Replacements in a nanobody designed against an archaeal ParE toxin

The target was the ParE toxin of the archaeal type II toxin-antitoxin system parDE.

Target sequence: MFALQLSRTAQRALDKLPPNIARKIFTHLEELKRDPYRPRPLVDIAPVAGSENMYRLRVGKLRVEYEVDEKINIIKLLKIFSKKRKSDYR

Starting nanobody, numbered sequentially along the chain: QVQLVESGGGSVQPGGSLRLSCVVSGYTDSSYEMGWFRQVPGKGLEWVSGIWVGYGYTYYADSVKGRFTISQDNAKNTVYLQMNSLKPEDTAMYYCAAFPIGPGGEFGPIYWGKGTQVTVSS

Predicted structure:
């Protein structure tokens, strides 16, 4: 089980979300904390290309990028953002 | 300066209850995660429970889910851990920790309390 630490950038993004969307993200994060490496229901994750320890969690239109600090069992949430359009997705 | 002070530890018989408190001073952000960790001598720290203070969401390790309840009192800058149905395996030093957004960077330091002892024995 891991604790969560948000970056300043991630915190600001989370504070801008509607309460029901923020609650949905926290539901996914609760499951992520049990095992941040294994894809499963509520944990739609993939490694970020070119990164050693960075992953991206998908929650609907939102993406949460995170790293895992195994030394202290902490998931560091780097940023939370939405997909702008399909052309940006490619 | 951020300071965390735990209290409420003690000795109880199996099946008993204790309520731990963690008072936070010197922190000004509106939301942050706080958590409880425990350590048995000769073992590493084990995460027990967490709460997202600004949002009120709570999280528990499987070993305590259903027995422990974390809560907050924003008016007192205090986080509580209500521990029910205590087992000898819950015997440990309990620490609170705060994960604030730190000054001057994307991640702040992690702040730790000094700990409070919980002993469950017949």
């Amino acid at each position: 089980m891991f604790a969560l630490q948000l970056s300043r950038t991630a915190q600001r993004a989370l504070d801008k979300l509607p309460p029901n969307i923020a609650r949905k993200i926290f539901t996914h994060l609760e499951e992520l904390k049990r095992d941040p490496y294994r894809p499963r229901p509520l944990v739609d994750i993939a490694p970020v290309a070119g990164s050693e320890n960075m992953y991206r969690l998908r929650v609907g239109k939102l993406r949460v990028e995170y790293e895992v600090d195994e030394k202290i069992n902490i998931i560091k949430l780097l940023k939370i953002f939405s997909k702008k359009r399909k052309s940006d997705y490619r | 300066q951020v300071q965390l002070v735990e209290s409420g530890g003690g000795s109880v018989q199996p099946g008993g209850s204790l309520r731990l408190s963690c008072v936070v001073s010197g922190y000004t952000d509106s939301s942050y995660e706080m958590g409880w960790f425990r350590q048995v001598p000769g073992k590493g720290l084990e995460w027990v429970s967490g709460i997202w203070v600004g949002y009120g969401y709570t999280y528990y390790a499987d070993s305590v889910k259903g027995r422990f309840t974390i809560s907050q009192d924003n008016a007192k800058n205090t986080v509580y851990l209500q521990m029910n149905s205590l087992k000898p395996e819950d015997t440990a030093m309990y620490y609170c920790a705060a994960f604030p957004i730190g000054p001057g960077g994307e991640f702040g330091p992690i702040y730790w309390g000094k700990g409070t002892q919980v002993t469950v024995s017949s």

All structures and binding changes described here were predicted by computation, and none was observed experimentally.

1. The replacement set Tyr57Asn/Tyr59Leu was predicted to roughly match the starting design, which remained the running best. In CDR2, Tyr57 had packed against the target's helical Arg23 and Phe26, and Tyr59 against its Glu30. Asn57 instead hydrogen-bonded to Glu30, while Leu59 rested on target Lys33. The new contacts may have offset the loss of two aromatic rings.

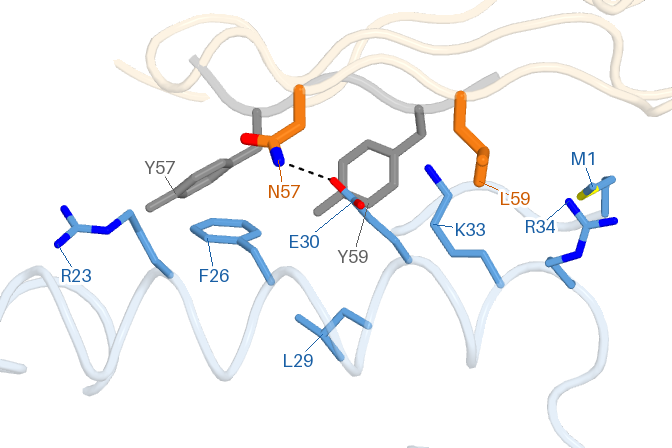
Tyr57Asn/Tyr59Leu near target Arg23, Phe26, Glu30 and Lys33, with old side chains gray, new ones orange and target residues blue. Dashes in these pictures mark polar contacts in a single prediction; the description keeps to bonds found in a majority of the models.

2. Under Phe99Leu/Ile101Ala, predicted binding was better, and this design became the running best. In CDR3, Leu99 kept the phenylalanine's contacts with the target's strand residues Gln5 and Ile74 but not Ala3. Ala101 gave up packing on target Gln11, stayed against Arg8 and added a backbone hydrogen bond to it. Smaller side chains may have let the loop settle more comfortably, although neither replacement could be credited alone.

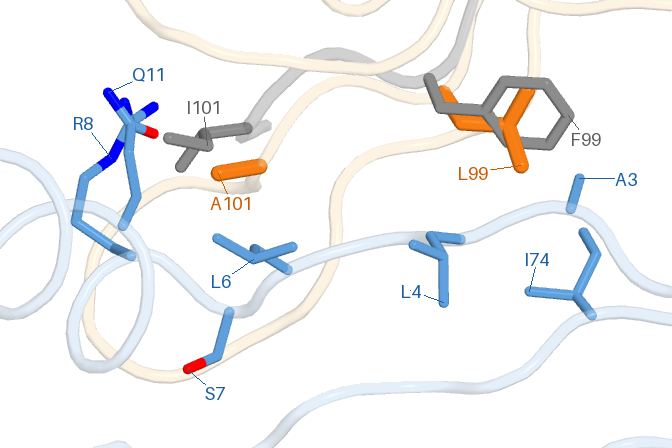
Phe99Leu/Ile101Ala with target Ala3, Arg8, Gln11 and Ile74.

3. With Leu99Ala/Glu106Thr in place, predicted binding fell, and the pair was discarded. Ala99 still touched target Gln5 but no longer reached Ile74. Binder position 106 only grazed the target's Ser7 and Arg8 with either side chain. The lost hydrophobic contact was therefore the more evident explanation, suggesting a limit to how far position 99 could shrink.

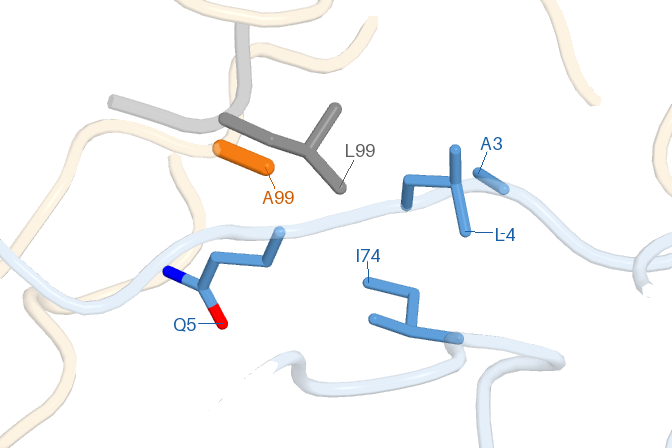
Leu99Ala with target Ala3, Gln5 and Ile74.

4. Per the model, Tyr55Asp/Ala101Gly probably impaired recognition of the target, so it was not kept. Tyr55 in CDR2 had packed on the target's Leu14 and Phe26 and hydrogen-bonded to Asp15 and the Leu14 backbone. The short aspartate merely brushed Phe26, and its charge seemed ill suited to a greasy patch bordered by an acid. Gly101 retained the backbone bond to target Arg8 but lost the packing.

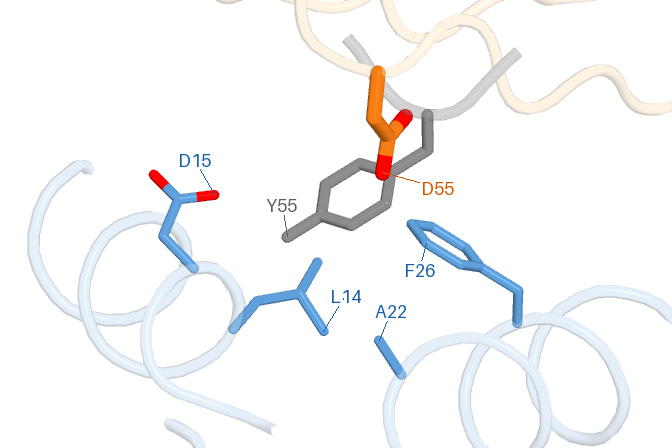
Tyr55Asp with target Leu14, Asp15 and Phe26.

5. The set Trp52Ile/Leu99Gly was predicted to fall far short of the running best and was dropped. Trp52 in CDR2 had covered the target's Leu4, Leu6 and Phe26, while Leu99 had lain on its Gln5 and Ile74. The variant could not be placed reliably on the target, so its contacts were unknown. Altering two hydrophobic anchors at once may have been too disruptive.

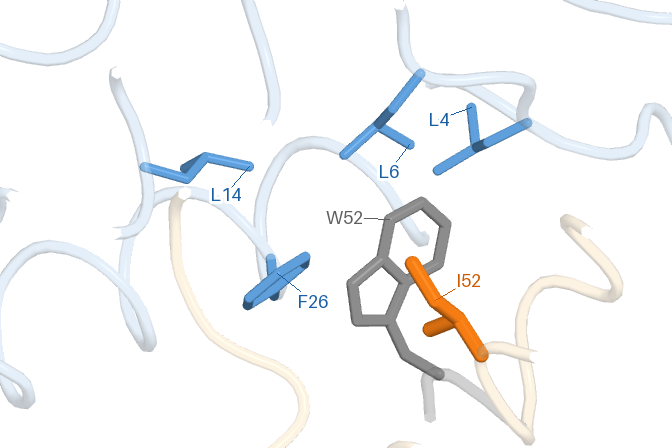
Trp52Ile with target Leu4, Leu6 and Phe26.

6. Under Phe107Tyr/Gly108Val, modelled binding was worse, and the running best stood. Phe107 in CDR3 had nestled among the target's Gln5, Leu6, Ser7, Lys76, Leu77 and Leu78, whereas Tyr107 packed only on Lys76. Val108 preserved the glycine's backbone hydrogen bond to target Gln5. The added hydroxyl may have fitted this site poorly, though valine could also have strained the loop.

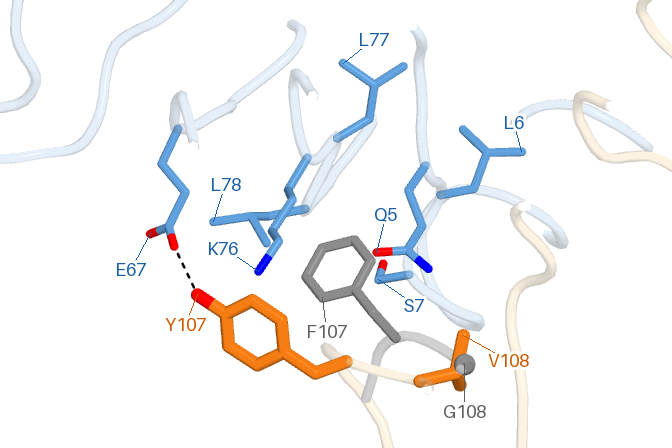
Phe107Tyr/Gly108Val with target Gln5, Leu6, Ser7, Lys76, Leu77 and Leu78.

7. With Gly102Ser/Phe107Tyr in place, predicted binding declined, and neither replacement was retained. Tyr107 reached only the target's Lys76 and Leu78, and Ser102 lost the glycine's backbone hydrogen bond to target Arg8. Tyrosine had now shed contacts alongside two different partners, which strengthened the inference that this site preferred an unsubstituted ring.

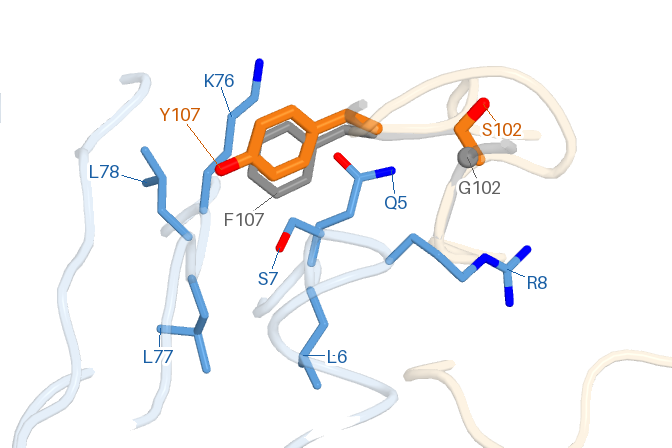
Gly102Ser/Phe107Tyr with target Arg8, Lys76, Leu77 and Leu78.

8. The model indicated that Tyr57Ser/Ala101Phe greatly impaired recognition, and the design was set aside. Ser57 made no lasting contact where tyrosine had packed on the target's Arg23 and Phe26; unlike Asn57 earlier, it offered nothing in exchange. Phe101 spread across target Leu6, Arg8 and Gln11 but lost the backbone bond to Arg8, so its broader packing may have come at a cost.

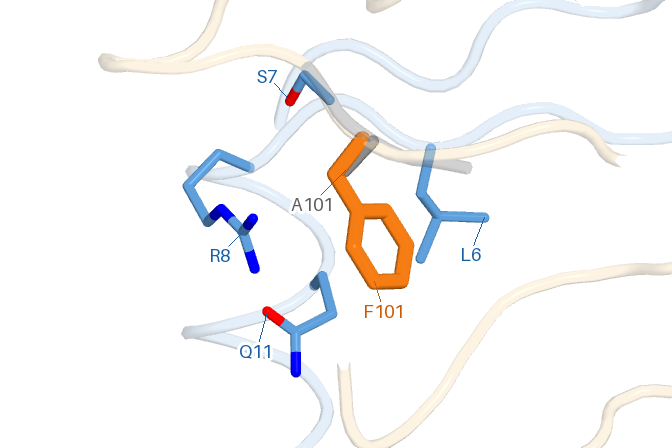
Ala101Phe with target Leu6, Arg8 and Gln11.

9. The set Phe107Leu/Gly108Tyr was computed to bind far less well than the running best and was rejected. Leu107 held the target's Gln5, Ser7 and Lys76 but lost Leu6, Leu77 and Leu78. Tyr108 kept the backbone bond to target Gln5 without adding any packing. Hydrophobicity alone appeared insufficient at position 107, although bulk in place of glycine may have shared the blame.

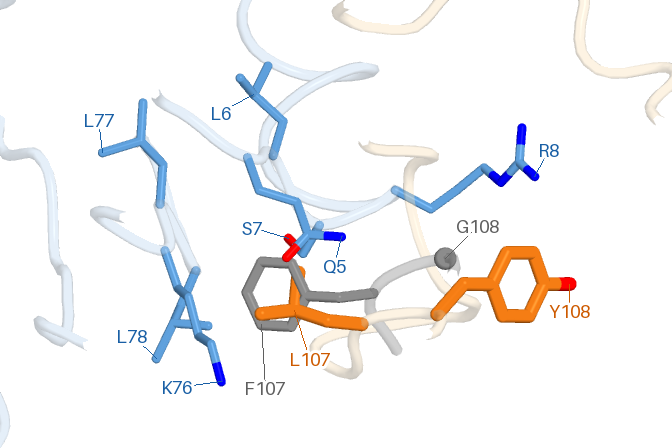
Phe107Leu/Gly108Tyr with target Gln5, Leu6, Lys76, Leu77 and Leu78.

10. Under Ala101Glu/Glu106Thr, predicted binding was weaker, and the pair was not adopted. Glu101 formed a salt bridge with target Arg8 and packed on Ser7, Arg8 and Gln11, but lost alanine's backbone bond to Arg8. Thr106 remained marginal, while binder Gly104 gained backbone bonds to target Arg8 and Thr9. These largely favorable contacts did not explain the decline.

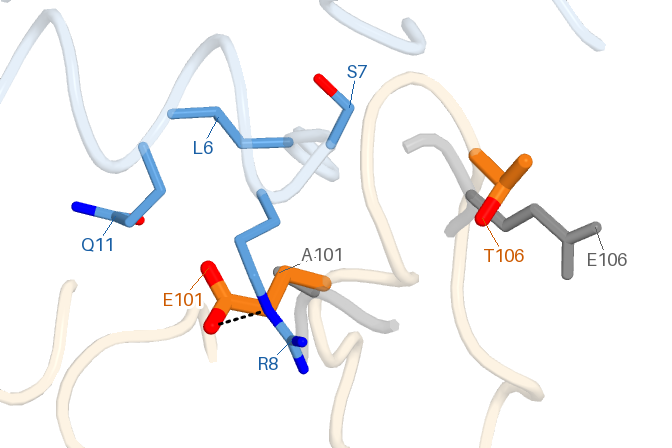
Ala101Glu/Glu106Thr with target Ser7, Arg8 and Gln11.

11. With Ser31Gly/Val53Ile in place, predicted binding rose, giving a new running best. In CDR1, Ser31 had by then been hydrogen-bonded to target Asp15. Gly31 instead bonded through its backbone to target Gln11, as did the neighboring binder Ser30. Position 53 in CDR2 had no persistent target contact before or after. Glycine may have let CDR1 approach the helix more closely, though an indirect contribution from isoleucine remained possible.

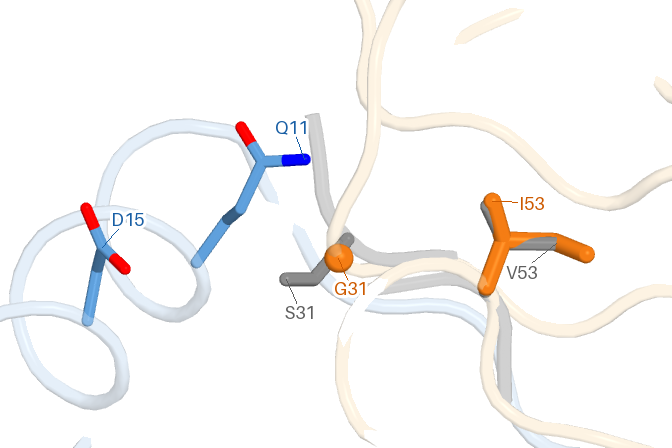
Ser31Gly/Val53Ile with target Gln11 and Asp15.

12. According to the model, Leu99Val/Glu106Tyr severely impaired recognition, and it was discarded. Like alanine before it, Val99 kept target Gln5 but missed Ile74. Tyr106 lost the backbone hydrogen bond that Glu106 now made with target Arg8. The binder's Glu33, Phe37 and Trp47 also lost their packing on target Ala3, suggesting a disturbance extending beyond CDR3.

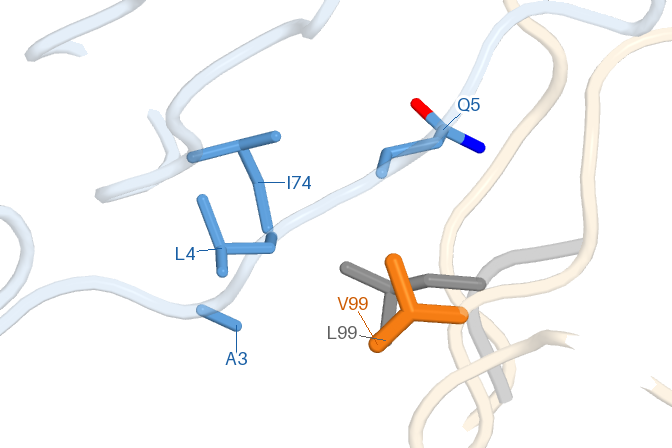
Leu99Val with target Ala3, Gln5 and Ile74.

13. The set Asp29Phe/Ile110Val was predicted to underperform the running best and was not carried forward. Asp29 in CDR1 had formed a salt bridge with target Arg8, whereas Phe29 found no stable partner. In CDR3, Val110 packed on target Ile74 as isoleucine had. The missing charge pair was the more visible cost, although the smaller valine may also have contributed.

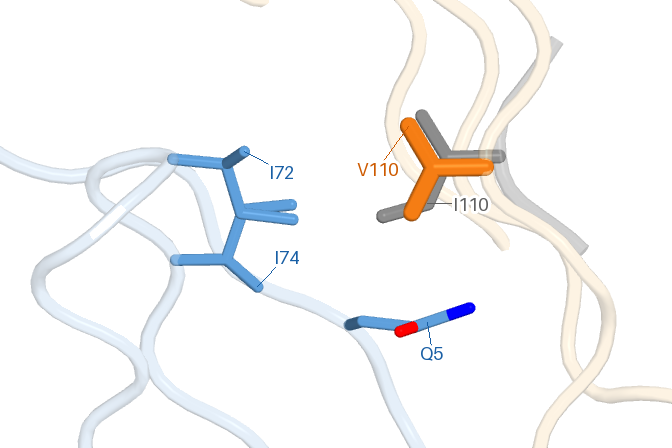
Ile110Val with target Gln5, Ile72 and Ile74.

14. Under Gly102Glu/Ile110Tyr, modelled binding was much worse, so the running best was unchanged. Glu102 preserved the backbone bond to target Arg8. Tyr110 extended its packing from target Ile74 to Gln5 and Ile72 and hydrogen-bonded to Lys76. The contacts did not account for the outcome; one possibility was that CDR3 needed the conformational freedom of Gly102.

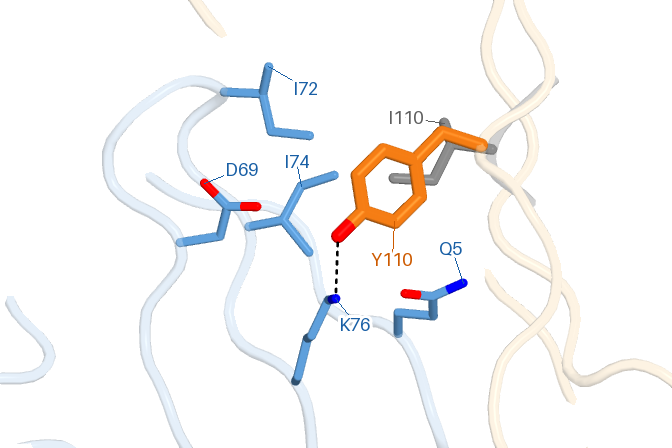
Ile110Tyr with target Gln5, Ile72, Ile74 and Lys76.

15. With Glu33Asn/Tyr57Arg in place, predicted binding fell steeply, and both replacements were dropped. Asn33 in CDR1 kept the hydrogen bond to the target's Leu4 backbone but lost the packing on Ala3 and the salt bridge to target Lys33. Arg57 still lay on target Phe26 but brought a positive charge close to Arg23. Binder Asp29 also lost its salt bridge, so poorer charge complementarity was a plausible cause.

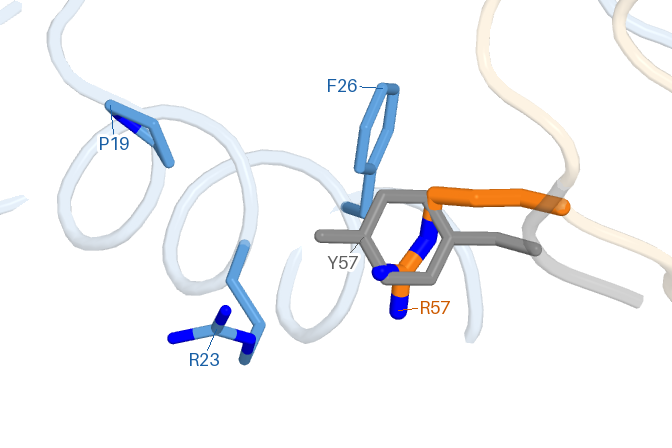
Tyr57Arg with target Pro19, Arg23 and Phe26.

16. Per the model, Tyr57Glu/Ile110Leu probably weakened recognition, and it was not retained. Glu57 kept contact with target Phe26 and replaced tyrosine's packing on Arg23 with a salt bridge. Leu110 continued to pack on target Ile74. A complementary charge may have been worth less than the aromatic ring, although the altered branching at position 110 could not be excluded.

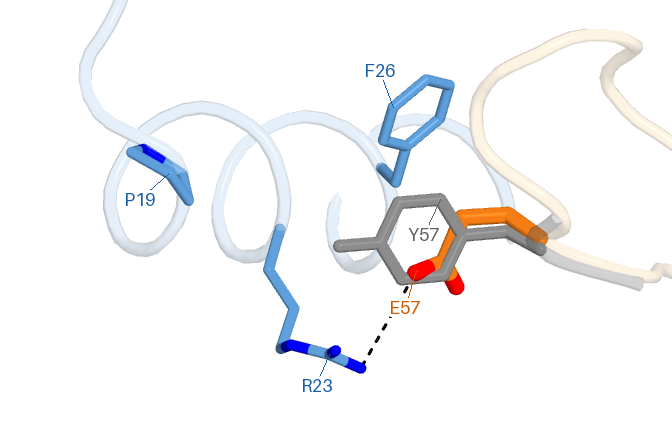
Tyr57Glu with target Pro19, Arg23 and Phe26.

17. The set Asp29Asn/Tyr59Arg was predicted to trail the running best by a wide margin and was rejected. Neutral Asn29 lost the salt bridge to target Arg8, and binder Gly31 lost its bond to Gln11. Arg59 formed a salt bridge with target Glu30 but gave up tyrosine's packing and backbone hydrogen bond at Phe26. The new charge pair apparently could not repay these losses.

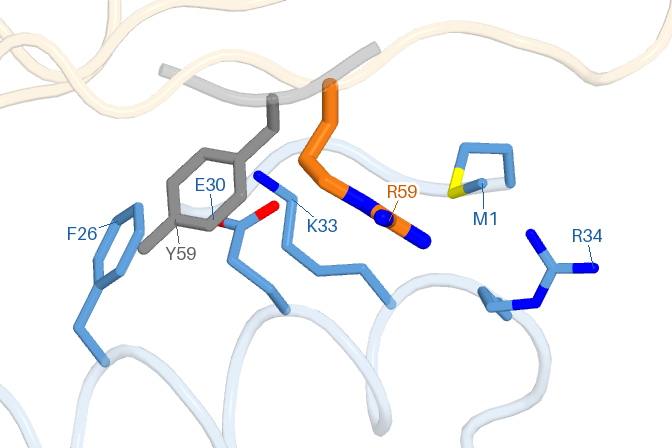
Tyr59Arg with target Phe26, Glu30, Lys33 and Arg34.

18. Under Trp52Met/Tyr59Phe, predicted binding improved, and the design became the running best. Met52 kept the target's Leu6 and Phe26 while releasing Leu4. Phe59 lost tyrosine's contacts with Phe26 and packed on target Glu30 and Lys33, while binder Tyr57 gained a hydrogen bond to the Arg23 backbone. Flexible methionine and a ring without a hydroxyl may together have seated CDR2 better against the helix.

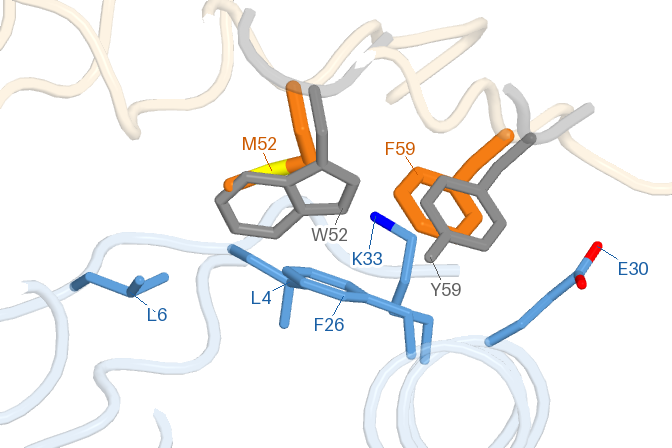
Trp52Met/Tyr59Phe with target Leu4, Leu6, Phe26, Glu30 and Lys33.

19. With Pro100Val/Gly108Glu in place, predicted binding dropped sharply, and the pair was discarded. Both original CDR3 residues had hydrogen-bonded through their backbones to target Gln5. No trustworthy arrangement of the new complex emerged. Proline restricts a backbone and glycine permits unusual angles, so replacing both may have undone the loop's shape.

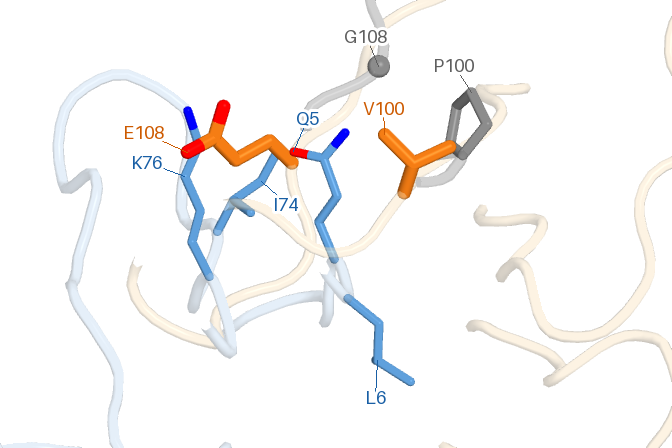
Pro100Val/Gly108Glu laid onto the earlier design's pose, with target Gln5, Leu6, Ile74 and Lys76.

The best design overall was design 18, carrying Ser31Gly/Trp52Met/Val53Ile/Tyr59Phe/Phe99Leu/Ile101Ala. It was predicted to bind far better than the starting nanobody, and its interface was modelled with confidence.

Final sequence: QVQLVESGGGSVQPGGSLRLSCVVSGYTDSGYEMGWFRQVPGKGLEWVSGIMIGYGYTFYADSVKGRFTISQDNAKNTVYLQMNSLKPEDTAMYYCAALPAGPGGEFGPIYWGKGTQVTVSS

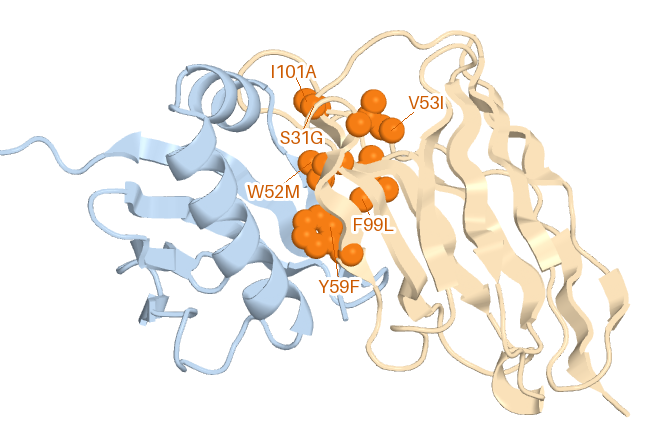
The whole final complex, with the target pale blue, the binder pale orange and side chains differing from the start shown as orange spheres.

Because replacements came in pairs, individual preferences remained inferences. Over the target's strands, the predictions favored a binder with phenylalanine at 107, leucine at 99 and isoleucine at 110, the last two resting on target Ile74. They also favored a small alanine at 101 and retention of Pro100, Gly102 and Gly108. Along the target's helices, they favored tyrosines at binder positions 55 and 57 and methionine at 52, all against target Phe26, with phenylalanine at 59 and glycine at 31. Acidic binder residues at 29 and 33 complemented the target's Arg8 and Lys33, while the untested framework residues Phe37 and Trp47 covered its Ala3.

The predictions disfavored shortening binder Leu99 or Tyr55, replacing Phe107, adding side chains to those CDR3 glycines, removing the CDR1 acids and placing a positive charge beside target Arg23. New salt bridges from binder positions 57, 59 and 101 never accompanied an improvement. Overall, the predictions favored well-fitted hydrophobic side chains and preserved backbone hydrogen bonds over added bulk or charge.